The target is a Rieske domain-containing protein. Rieske domains typically hold an iron–sulfur cluster through cysteine and histidine side chains.

Target sequence: MWVKVLDSAPKEGTMVKVTADDKNLFVTMNNGTLYAAENRCPHEDIELTLGCLKGNRVKCSLHGYSFDLVTGDSSEEDVDNMLTYPVKQENNEIYIEV

The starting binder was an antibody Fv, a heavy and a light variable domain, with residues numbered sequentially along each chain.

Starting design: VH: EVQLVESGGGLIQPGGSLRLSCVVSGFIFSKYALSWIRQAPGKGLEWVSVISFVDLTYYADSVKGRFTISRDSSQNTLYLQMNSLRAEDTAVYYCARVYNRFDAWGQGTLVTVSS VL: DIQMTQSPSPLSASVGDRVTITCQASQDVDDLVNWYQQKPGKAPKLLIHDADKLHAGVPSRFSGSGSGTDFTFTISSLQPEDIATYYCQQNFGPPLTFGGGTKVEIK

Backbone model:
């Protein structure tokens, strides 16, 4: 099910906290591509939007572990991957499939 | 021991179709992103496609619309369906895990696209 | 797409020599560069990830450094088993791209 989460795309290189189907998520525009993921660091449950982007990775503010925006892959073998979601833009509006 | 084994390569004419398989063992299949990377004879490496652990898929522009990556977790098998093959698709095709640092690779399967 | 330019290619050296390979990215890629070894007829193996982090089981004679656009891979004392082609690869963003490779040969 596609849920509208934003009226327009985030600015390039920013993460915007959103809610879809009671899930705490974020949307980001990175190198012209939209990504969406769960706004939770798998290691410590801190919100990823409190961290920063490093290339196509989001870096958690607490321990500096990073997660790939394409695949969710963790930088650490013993840390769970970040959940990623399909995201699209239609008529300027942003939708996530939950 | 982590292992990835590709199969399904062969000789095919331009415009043809071929399905590659990669059987994996030694790790939990559903926990990892898996990629196809190819290498034309005597040339360098080119990333082709990835499927994430939640089944999101991404493709290099050169193969979009022609290639489809998929997997069957019950068989520990990654697939690459290749349609509308062209001469420039001739390569050894490797499967590999962990998208951002490809830490385990198969030995590859050769695809030759020639008249 | 981010272009990765390797040099030298090819490279000839003697056993025991210090070997240095460079890789230049077409844009700032932070420290998000990996290095792979590929022996003839074999699949690549990961040696270095994220510019300077040695992958598990890789001998300590291999090292990497750099950030931004300029990256260096070093073999401190070349061994006969190190004859291979070496590739850099950026993991900053899709599509993931590789350098053209540096074939290391014995003089």
């Amino acid at each position: 099910m596609w849920v509208k989460v934003l009226d327009s795309a985030p600015k390039e290189g920013t993460m915007v906290k959103v809610t879809a189907d009671d899930k705490n998520l974020f949307v980001t525009m990175n190198n012209g591509t939209l990504y969406a993921a769960e706004n939770r660091c798998p290691h410590e449950d801190i919100e990823l939007t409190l961290g920063c982007l490093k290339g196509n990775r989001v870096k958690c503010s607490l321990h500096g572990y990073s997660f790939d925006l394409v695949t969710g892959d963790s930088s650490e073998e013993d840390v769970d991957n970040m959940l990623t979601y399909p995201v699209k833009q239609e008529n300027n509006e942003i939708y996530i499939e939950v | 021991e982590v292992q990835l084994v590709e199969s399904g390569g062969g000789l095919i004419q331009p415009g043809g179709s071929l399905r590659l398989s990669c059987v994996v063992s030694g790790f939990i299949f559903s926990k990892y992103a898996l990629s196809w990377i190819r290498q034309a004879p005597g040339k360098g490496l080119e990333w082709v496609s990835v499927i994430s652990f939640v089944d999101l898929t991404y493709y290099a522009d050169s193969v979009k619309g022609r290639f489809t990556i998929s997997r069957d977790s019950s068989q520990n098998t990654l697939y690459l369906q290749m349609n509308s093959l062209r001469a420039e698709d001739t390569a050894v095709y490797y499967c590999a895990r962990v998208y951002n640092r490809f830490d385990a690779w198969g030995q590859g399967t050769l695809v030759t696209v020639s008249s | 797409d981010i272009q990765m330019t390797q040099s030298p290619s090819p490279l000839s050296a003697s056993v025991g020599d210090r070997v240095t390979i460079t890789c230049q990215a077409s844009q700032d890629v932070d420290d998000l560069v990996n290095w792979y070894q590929q022996k003839p007829g074999k699949a690549p193996k990961l040696l270095i990830h994220d510019a300077d982090k040695l992958h598990a089981g890789v001998p300590s004679r291999f090292s990497g450094s750099g950030s931004g656009t300029d990256f260096t891979f070093t073999i401190s004392s070349l061994q006969p088993e190190d004859i291979a082609t070496y590739y850099c690869q950026q993991n900053f963003g899709p599509p993931l791209t590789f350098g053209g490779g540096t074939k290391v040969e014995i003089k």

Every structure here is a computed model, and each verdict of better or worse comes from scoring those modelled interfaces, not from any measurement.

In the starting model, the heavy chain covered two target loops. Heavy Phe53 lay against target Asn81, Met82 and Leu83, and heavy Leu56 against target Thr84, Tyr85 and Pro86. Heavy Ala33 and Ser52 sat on target Thr71. The light chain faced a positively charged patch: light Asp31 formed a salt bridge with target Lys54, and light Asp50 with target Arg57. Light Phe92 rested on target Gly55. Each variant below was built on the incumbent, the best design so far.

## Variant 1: heavy 58 and 101

The swaps were heavy Tyr58→Trp and heavy Arg101→Tyr. Tyr58 had packed on target Val70, while Arg101 had only grazed target Ser74 and Ser75.

Following both swaps, the binder–target complex was predicted to show improved binding, and this variant became the incumbent. Trp58 reached target Thr33 and Tyr35 as well as Val70. Tyr101 made no lasting contact, but heavy Tyr99 moved off Val70 and Thr71 towards target Asp73, Ser74 and Glu77. The wider aromatic contact at 58 may have helped, though the two swaps were not separated.

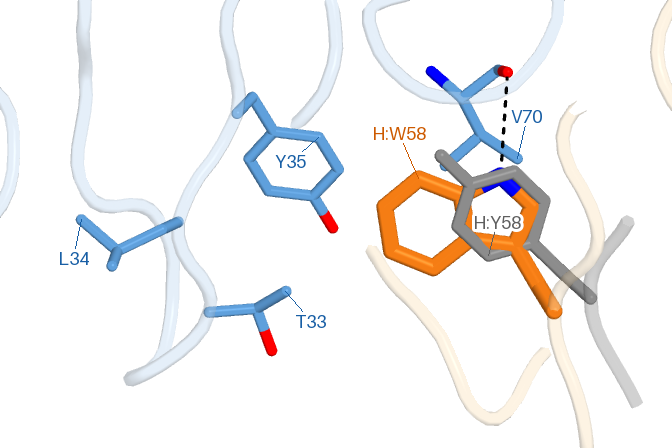
Heavy Tyr58→Trp near target Thr33, Leu34, Tyr35 and Val70, with the old side chain in gray, the new one in orange and the target's residues in blue. Here and below, any dashes link polar atoms that lie close in one sampled model; a bond that most other predictions lack is treated as absent in the text.

## Variant 2: light 27 and 32

The swaps were light Gln27→Ile and light Leu32→Met. Gln27 had hydrogen-bonded to target Asn31, and Leu32 had packed on target Arg57.

Light Gln27→Ile with Leu32→Met on the target: a probable wash, by prediction. The incumbent stayed. Ile27 kept only a passing touch on Asn31, whereas Met32 spread over target Gly55, Asn56 and Arg57. The salt bridge from light Asp50 to Arg57 disappeared, while heavy Asn100 gained a hydrogen bond to Arg57. Gains and losses may simply have offset each other.

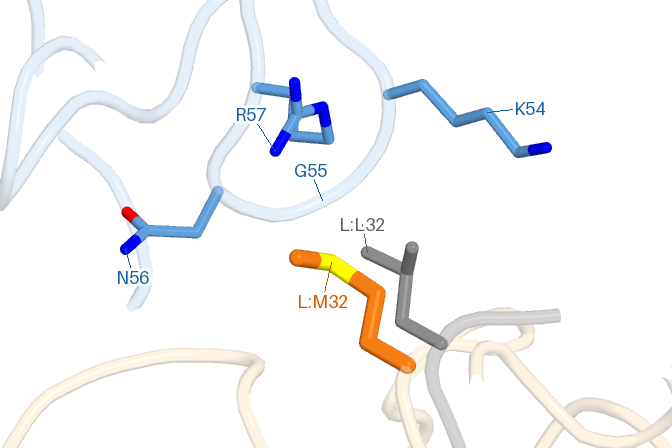
Light Leu32→Met near target Lys54, Gly55, Asn56 and Arg57.

## Variant 3: heavy 56 and 58

The swaps were heavy Leu56→Ile and heavy Trp58→Tyr. Leu56 had packed on target Thr84, Tyr85 and Pro86; Trp58 had covered Thr33, Tyr35 and Val70.

In heavy CDR-H2, Leu56→Ile and Trp58→Tyr in the binder were predicted to leave binding to the target as it was, so the incumbent held. Both new residues kept their predecessors' contacts. That fits the chemistry: one greasy side chain replaced another, and one aromatic ring system replaced another.

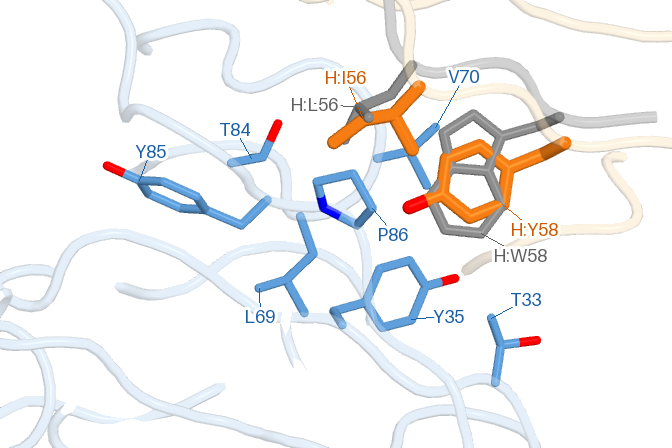
Heavy Trp58→Tyr and Leu56→Ile near target Thr33, Tyr35, Leu69, Val70, Thr84, Tyr85 and Pro86.

## Variant 4: heavy 100 and light 27

The swaps were heavy Asn100→Ser and light Gln27→His. The backbone of Asn100 had hydrogen-bonded to target Asp73, and its side chain to the backbone of target Ser74. Gln27 had hydrogen-bonded to target Asn31.

Following these swaps, the binder–target complex was predicted to show impaired binding, and the incumbent was kept. Ser100 retained the backbone bond to Asp73 but lost the one to Ser74, and His27 made no lasting contact. The loss of two side-chain hydrogen bonds is a plausible reason, with neither swap singled out.

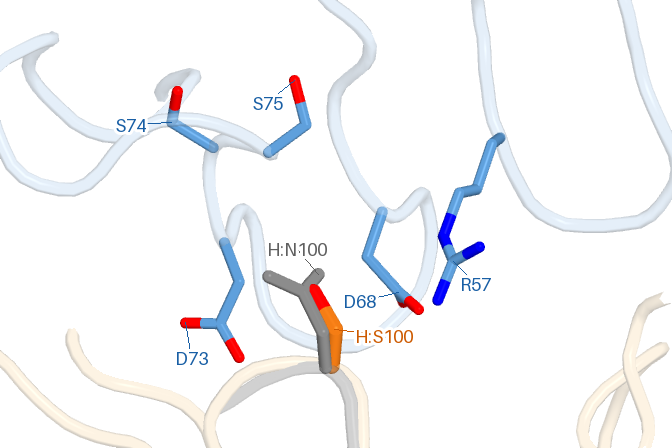
Heavy Asn100→Ser near target Arg57, Asp68, Asp73, Ser74 and Ser75.

## Variant 5: heavy 53, 56 and 99

The swaps were heavy Phe53→Val, heavy Leu56→Asp and heavy Tyr99→Asn. Phe53 had packed on Asn81, Met82 and Leu83, and Leu56 on Thr84, Tyr85 and Pro86. Tyr99 had packed on Asp73 and Glu77, with hydrogen bonds to the backbones of Ser74 and Glu76.

Heavy Phe53→Val, Leu56→Asp and Tyr99→Asn on the target: a probable impairment, and a large one in the prediction. The incumbent stayed. The model could not place this variant reliably, so its new contacts cannot be read. Together the swaps removed two aromatic rings and put a charge where a greasy side chain had been, which may explain the fall.

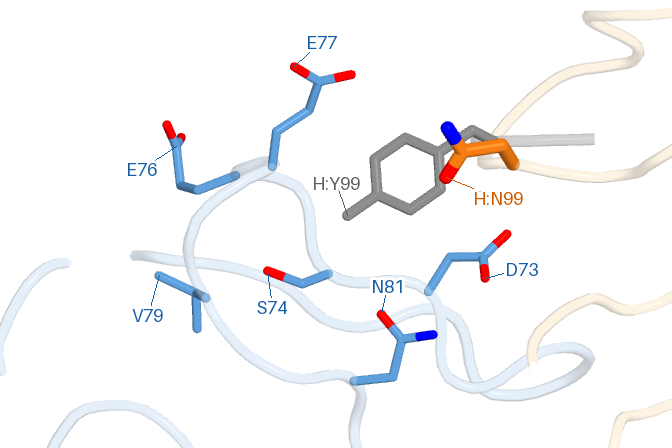
Heavy Tyr99→Asn near target Asp73, Ser74, Glu76, Glu77, Val79 and Asn81.

## Variant 6: heavy 52 and 53

The swaps were heavy Ser52→Ala and heavy Phe53→Gly. Ser52 had packed on target Thr71, and Phe53 on Asn81, Met82 and Leu83.

In heavy CDR-H2, Ser52→Ala and Phe53→Gly in the binder were predicted to weaken binding to the target greatly, and the incumbent remained. Ala52 still packed on Thr71, but Gly53 did no more than brush Thr84. The light-chain salt bridge to Arg57 also went. Glycine has no side chain to replace the lost ring, a likely contributor.

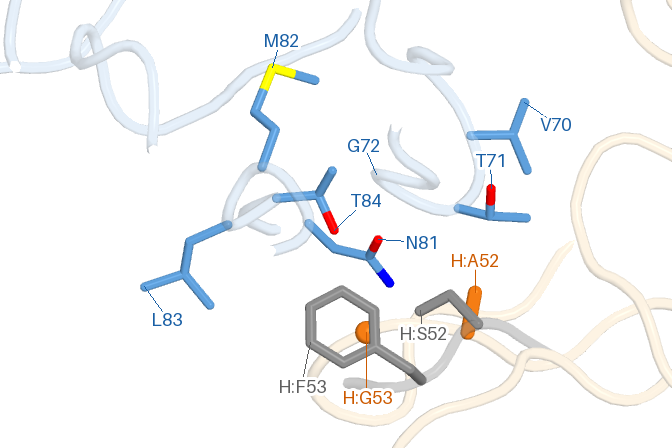
Heavy Phe53→Gly and Ser52→Ala near target Val70, Thr71, Gly72, Asn81, Met82, Leu83 and Thr84.

## Variant 7: heavy 53 and light 92

The swaps were heavy Phe53→His and light Phe92→Tyr. Phe53 had its usual three neighbours, Asn81, Met82 and Leu83. Light Phe92 had packed on Gly55, with backbone hydrogen bonds to Asn30 and Asn56.

Following these swaps, the binder–target complex was predicted to show impaired binding, so the incumbent stood. His53 gained a hydrogen bond to the backbone of Thr71 but kept only Asn81 of its packing partners. Tyr92 held Gly55 and the Asn56 bond, added Asn31 and lost the bond to Asn30. Histidine's greater polarity may have suited Met82 and Leu83 less well than phenylalanine did.

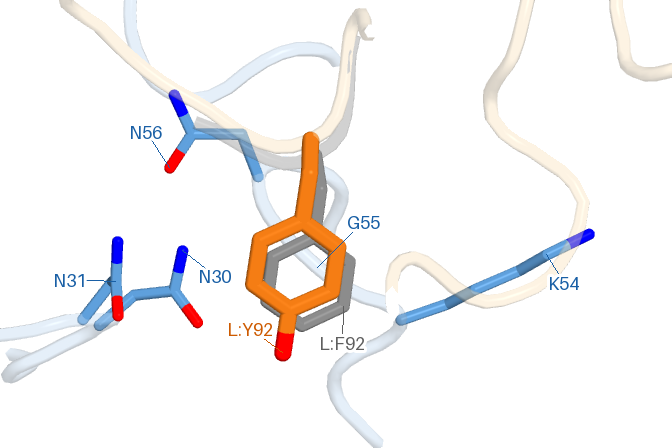
Light Phe92→Tyr near target Asn30, Asn31, Lys54, Gly55 and Asn56.

## Variant 8: heavy 31 and light 92

The swaps were heavy Lys31→His and light Phe92→Lys. Lys31 had skimmed target Asn81; Phe92 had the Gly55 packing and backbone bonds described above.

Heavy Lys31→His with light Phe92→Lys on the target: a probable impairment, predicted to be large. The incumbent was unchanged. His31 formed a backbone hydrogen bond to Asn81, and Lys92 packed on Asn31 and Gly55 but lost the bond to Asn30. A likely problem is that Lys92 brought positive charge towards a patch that already held Lys54.

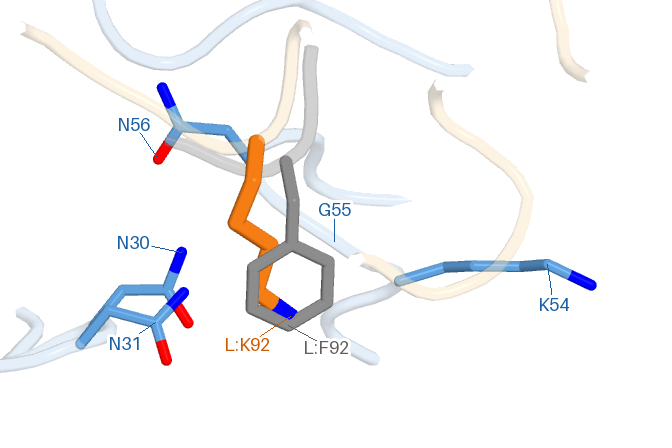
Light Phe92→Lys near target Asn30, Asn31, Lys54, Gly55 and Asn56.

## Variant 9: heavy 52 and 58

The swaps were heavy Ser52→Leu and heavy Trp58→Ile. Ser52 had packed on Thr71, and Trp58 on Thr33, Tyr35 and Val70.

In heavy CDR-H2, Ser52→Leu and Trp58→Ile in the binder were predicted to weaken binding to the target greatly, leaving the incumbent in place. No trustworthy placement emerged, so the new contacts are unknown. Extra bulk at 52 and a lost aromatic at 58 are both possible causes.

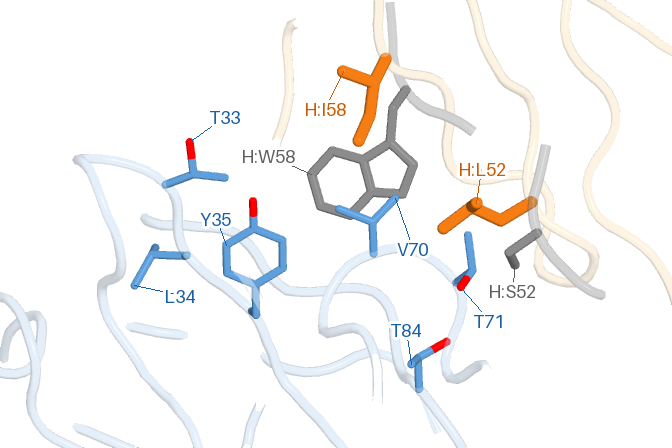
Heavy Trp58→Ile and Ser52→Leu near target Thr33, Leu34, Tyr35, Val70, Thr71 and Thr84.

## Variant 10: heavy 54 and 99, light 29

The swaps were heavy Val54→Asn, heavy Tyr99→Lys and light Val29→Ile. Val54 had lightly touched Leu83 and Thr84. Tyr99 had packed on Asp73 and Glu77 and bonded to the backbones of Ser74 and Glu76. Light Val29 had no lasting contact.

Following the three swaps, the binder–target complex was predicted to show improved binding, and this variant became the incumbent. Asn54 packed on Leu83 and hydrogen-bonded to Thr84, including its backbone. Lys99 packed on Asp73 and hydrogen-bonded to Asn81; Ile29 still touched nothing. New polar contacts, and a positive charge near acidic Asp73, may have helped.

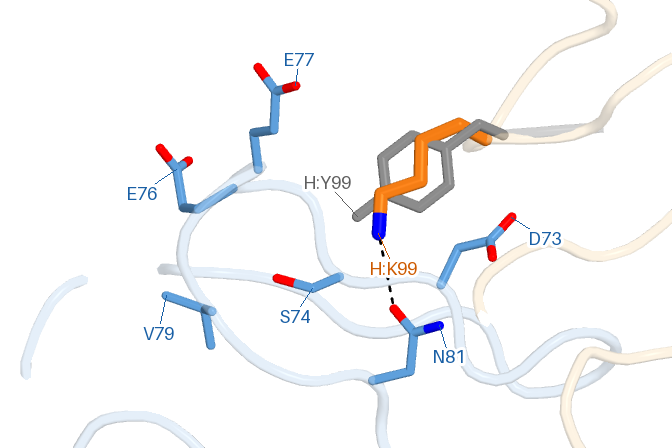
Heavy Tyr99→Lys near target Asp73, Ser74, Glu76, Glu77, Val79 and Asn81.

## Variant 11: heavy 33 and light 32

The swaps were heavy Ala33→Pro and light Leu32→Trp. Ala33 had packed on Thr71, and Leu32 on Lys54 and Arg57.

Heavy Ala33→Pro with light Leu32→Trp on the target: a probable impairment, again predicted to be large. The incumbent stayed. Pro33 added Asp73, and Trp32 added Gly55 and Asn56. The salt bridge to Lys54 passed from light Asp31 to Asp30, and light Phe92 lost its bond to Asn30. These contacts do not account for so large a drop.

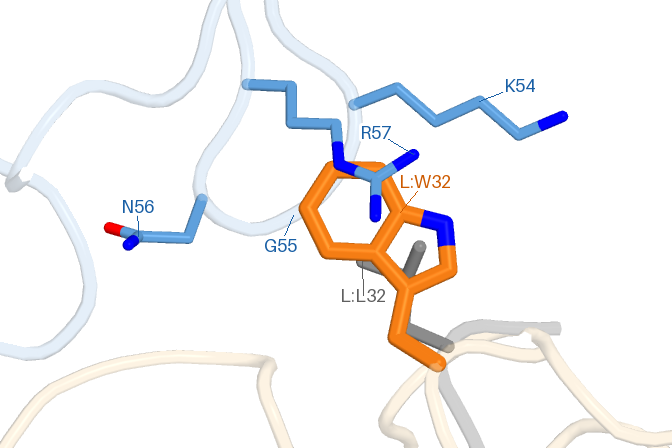
Light Leu32→Trp near target Lys54, Gly55, Asn56 and Arg57.

## Variant 12: heavy 54 and 99

The swaps were heavy Asn54→Ser and heavy Lys99→Thr. Asn54 had packed on Leu83 and bonded to Thr84; Lys99 had packed on Asp73 and bonded to Asn81.

In the heavy chain, Asn54→Ser and Lys99→Thr in the binder were predicted to weaken binding to the target greatly, and the incumbent held. Ser54 kept one bond to Thr84. Thr99 stayed on Asp73 and made a backbone bond to Thr71, but the bond to Asn81 was gone, as were both from heavy Asn100. The shorter side chains probably reached less of the target.

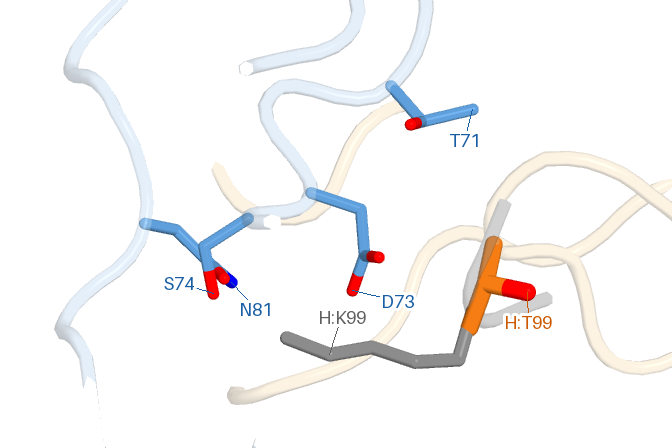
Heavy Lys99→Thr near target Thr71, Asp73, Ser74 and Asn81.

## Variant 13: heavy 52 and light 94

The swaps were heavy Ser52→Trp and light Pro94→Trp. Ser52 had packed on Thr71, and Pro94 on Val70.

Following these swaps, the binder–target complex was predicted to show severely impaired binding, so the incumbent stayed. The modelled placement was again unreliable. Two bulky rings may have been too large for positions held by small residues.

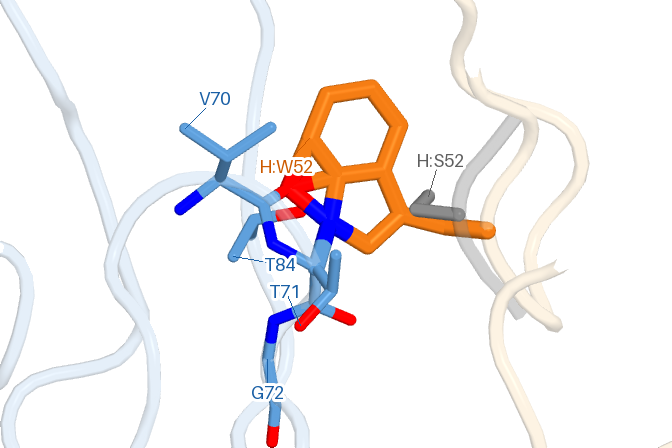
Heavy Ser52→Trp near target Val70, Thr71, Gly72 and Thr84.

## Variant 14: heavy 56 and light 94

The swaps were heavy Leu56→Val and light Pro94→Asn. Leu56 had packed on Thr84, Tyr85 and Pro86, and Pro94 on Val70.

Heavy Leu56→Val with light Pro94→Asn on the target: a probable improvement, by prediction, and a new incumbent. Val56 kept Tyr85 and Pro86 but not Thr84. Asn94 made only faint contact with Thr33, Tyr35, Asn56 and Val70. The contacts do not explain the gain.

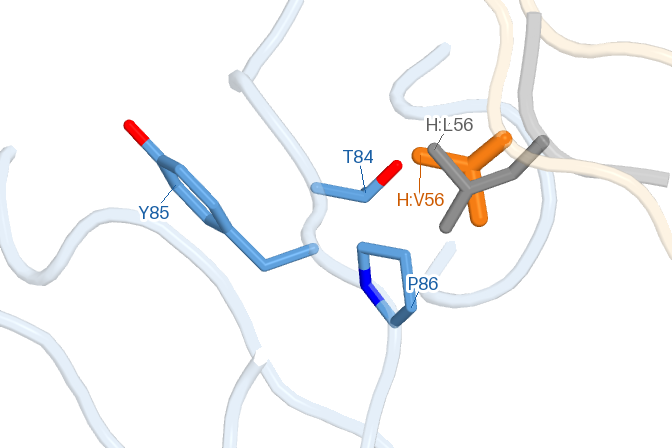
Heavy Leu56→Val near target Thr84, Tyr85 and Pro86.

## Variant 15: heavy 56, light 27 and 30

The swaps were heavy Val56→Ser, light Gln27→Asn and light Asp30→Phe. Val56 had packed on Tyr85 and Pro86, Gln27 had bonded to Asn31, and Asp30 had packed on Lys54.

Across both chains, Val56→Ser, Gln27→Asn and Asp30→Phe in the binder were predicted to weaken binding to the target, and the incumbent was kept. Ser56 exchanged its packing for a hydrogen bond to Thr84, Asn27 lost lasting contact, and Phe30 still packed on Lys54. Less greasy contact at 56 and a lost negative charge at 30 may both have counted.

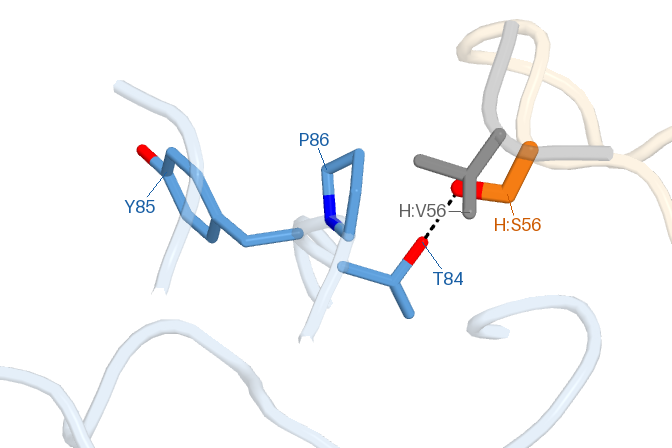
Heavy Val56→Ser near target Thr84, Tyr85 and Pro86.

## The best design

The overall best was the incumbent set by variant 14, predicted to bind far better than the start. It carried heavy Asn54, Val56, Trp58, Lys99 and Tyr101, and light Ile29 and Asn94.

Final design: VH: EVQLVESGGGLIQPGGSLRLSCVVSGFIFSKYALSWIRQAPGKGLEWVSVISFNDVTWYADSVKGRFTISRDSSQNTLYLQMNSLRAEDTAVYYCARVKNYFDAWGQGTLVTVSS VL: DIQMTQSPSPLSASVGDRVTITCQASQDIDDLVNWYQQKPGKAPKLLIHDADKLHAGVPSRFSGSGSGTDFTFTISSLQPEDIATYYCQQNFGNPLTFGGGTKVEIK

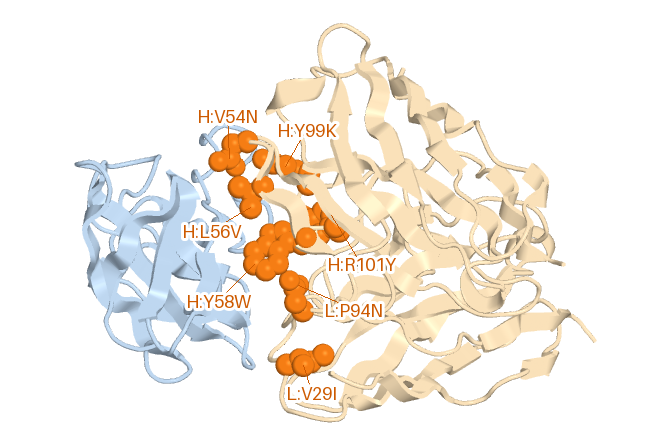
The whole final complex, with the target in pale blue, the binder in pale orange and the side chains that differ from the start as orange spheres.

## What this target wants from a binder

The predictions favor a heavy chain that sets greasy and aromatic side chains against the target's loops. Phe53 belongs over Asn81, Met82 and Leu83: valine, glycine and histidine there all appeared in losing variants, though never alone. Position 56 favors a modest greasy residue facing Tyr85 and Pro86, since leucine, isoleucine and valine were all tolerated, while aspartate and serine came with losses. Position 58 favors an aromatic; tryptophan and tyrosine looked interchangeable in variant 3. Position 52, against Thr71, is best left as a small serine, and leucine or tryptophan avoided.

Polar reach matters alongside. Asn54, Lys99 and Asn100 together engage Thr84, Asn81, Asp73 and Ser74, and shorter replacements accompanied losses.

On the light chain, acidic residues suit Lys54 and Arg57. Asp31 and Asp50 supply the salt bridges and were never swapped, so their importance is inferred. Phe92 is the safest choice beside Gly55, and a lysine there is best avoided. Leu32 and Gln27 tolerated methionine and isoleucine together, but tryptophan at 32, and histidine or asparagine at 27, came with losses. Because every variant combined swaps, these are leanings to test one position at a time.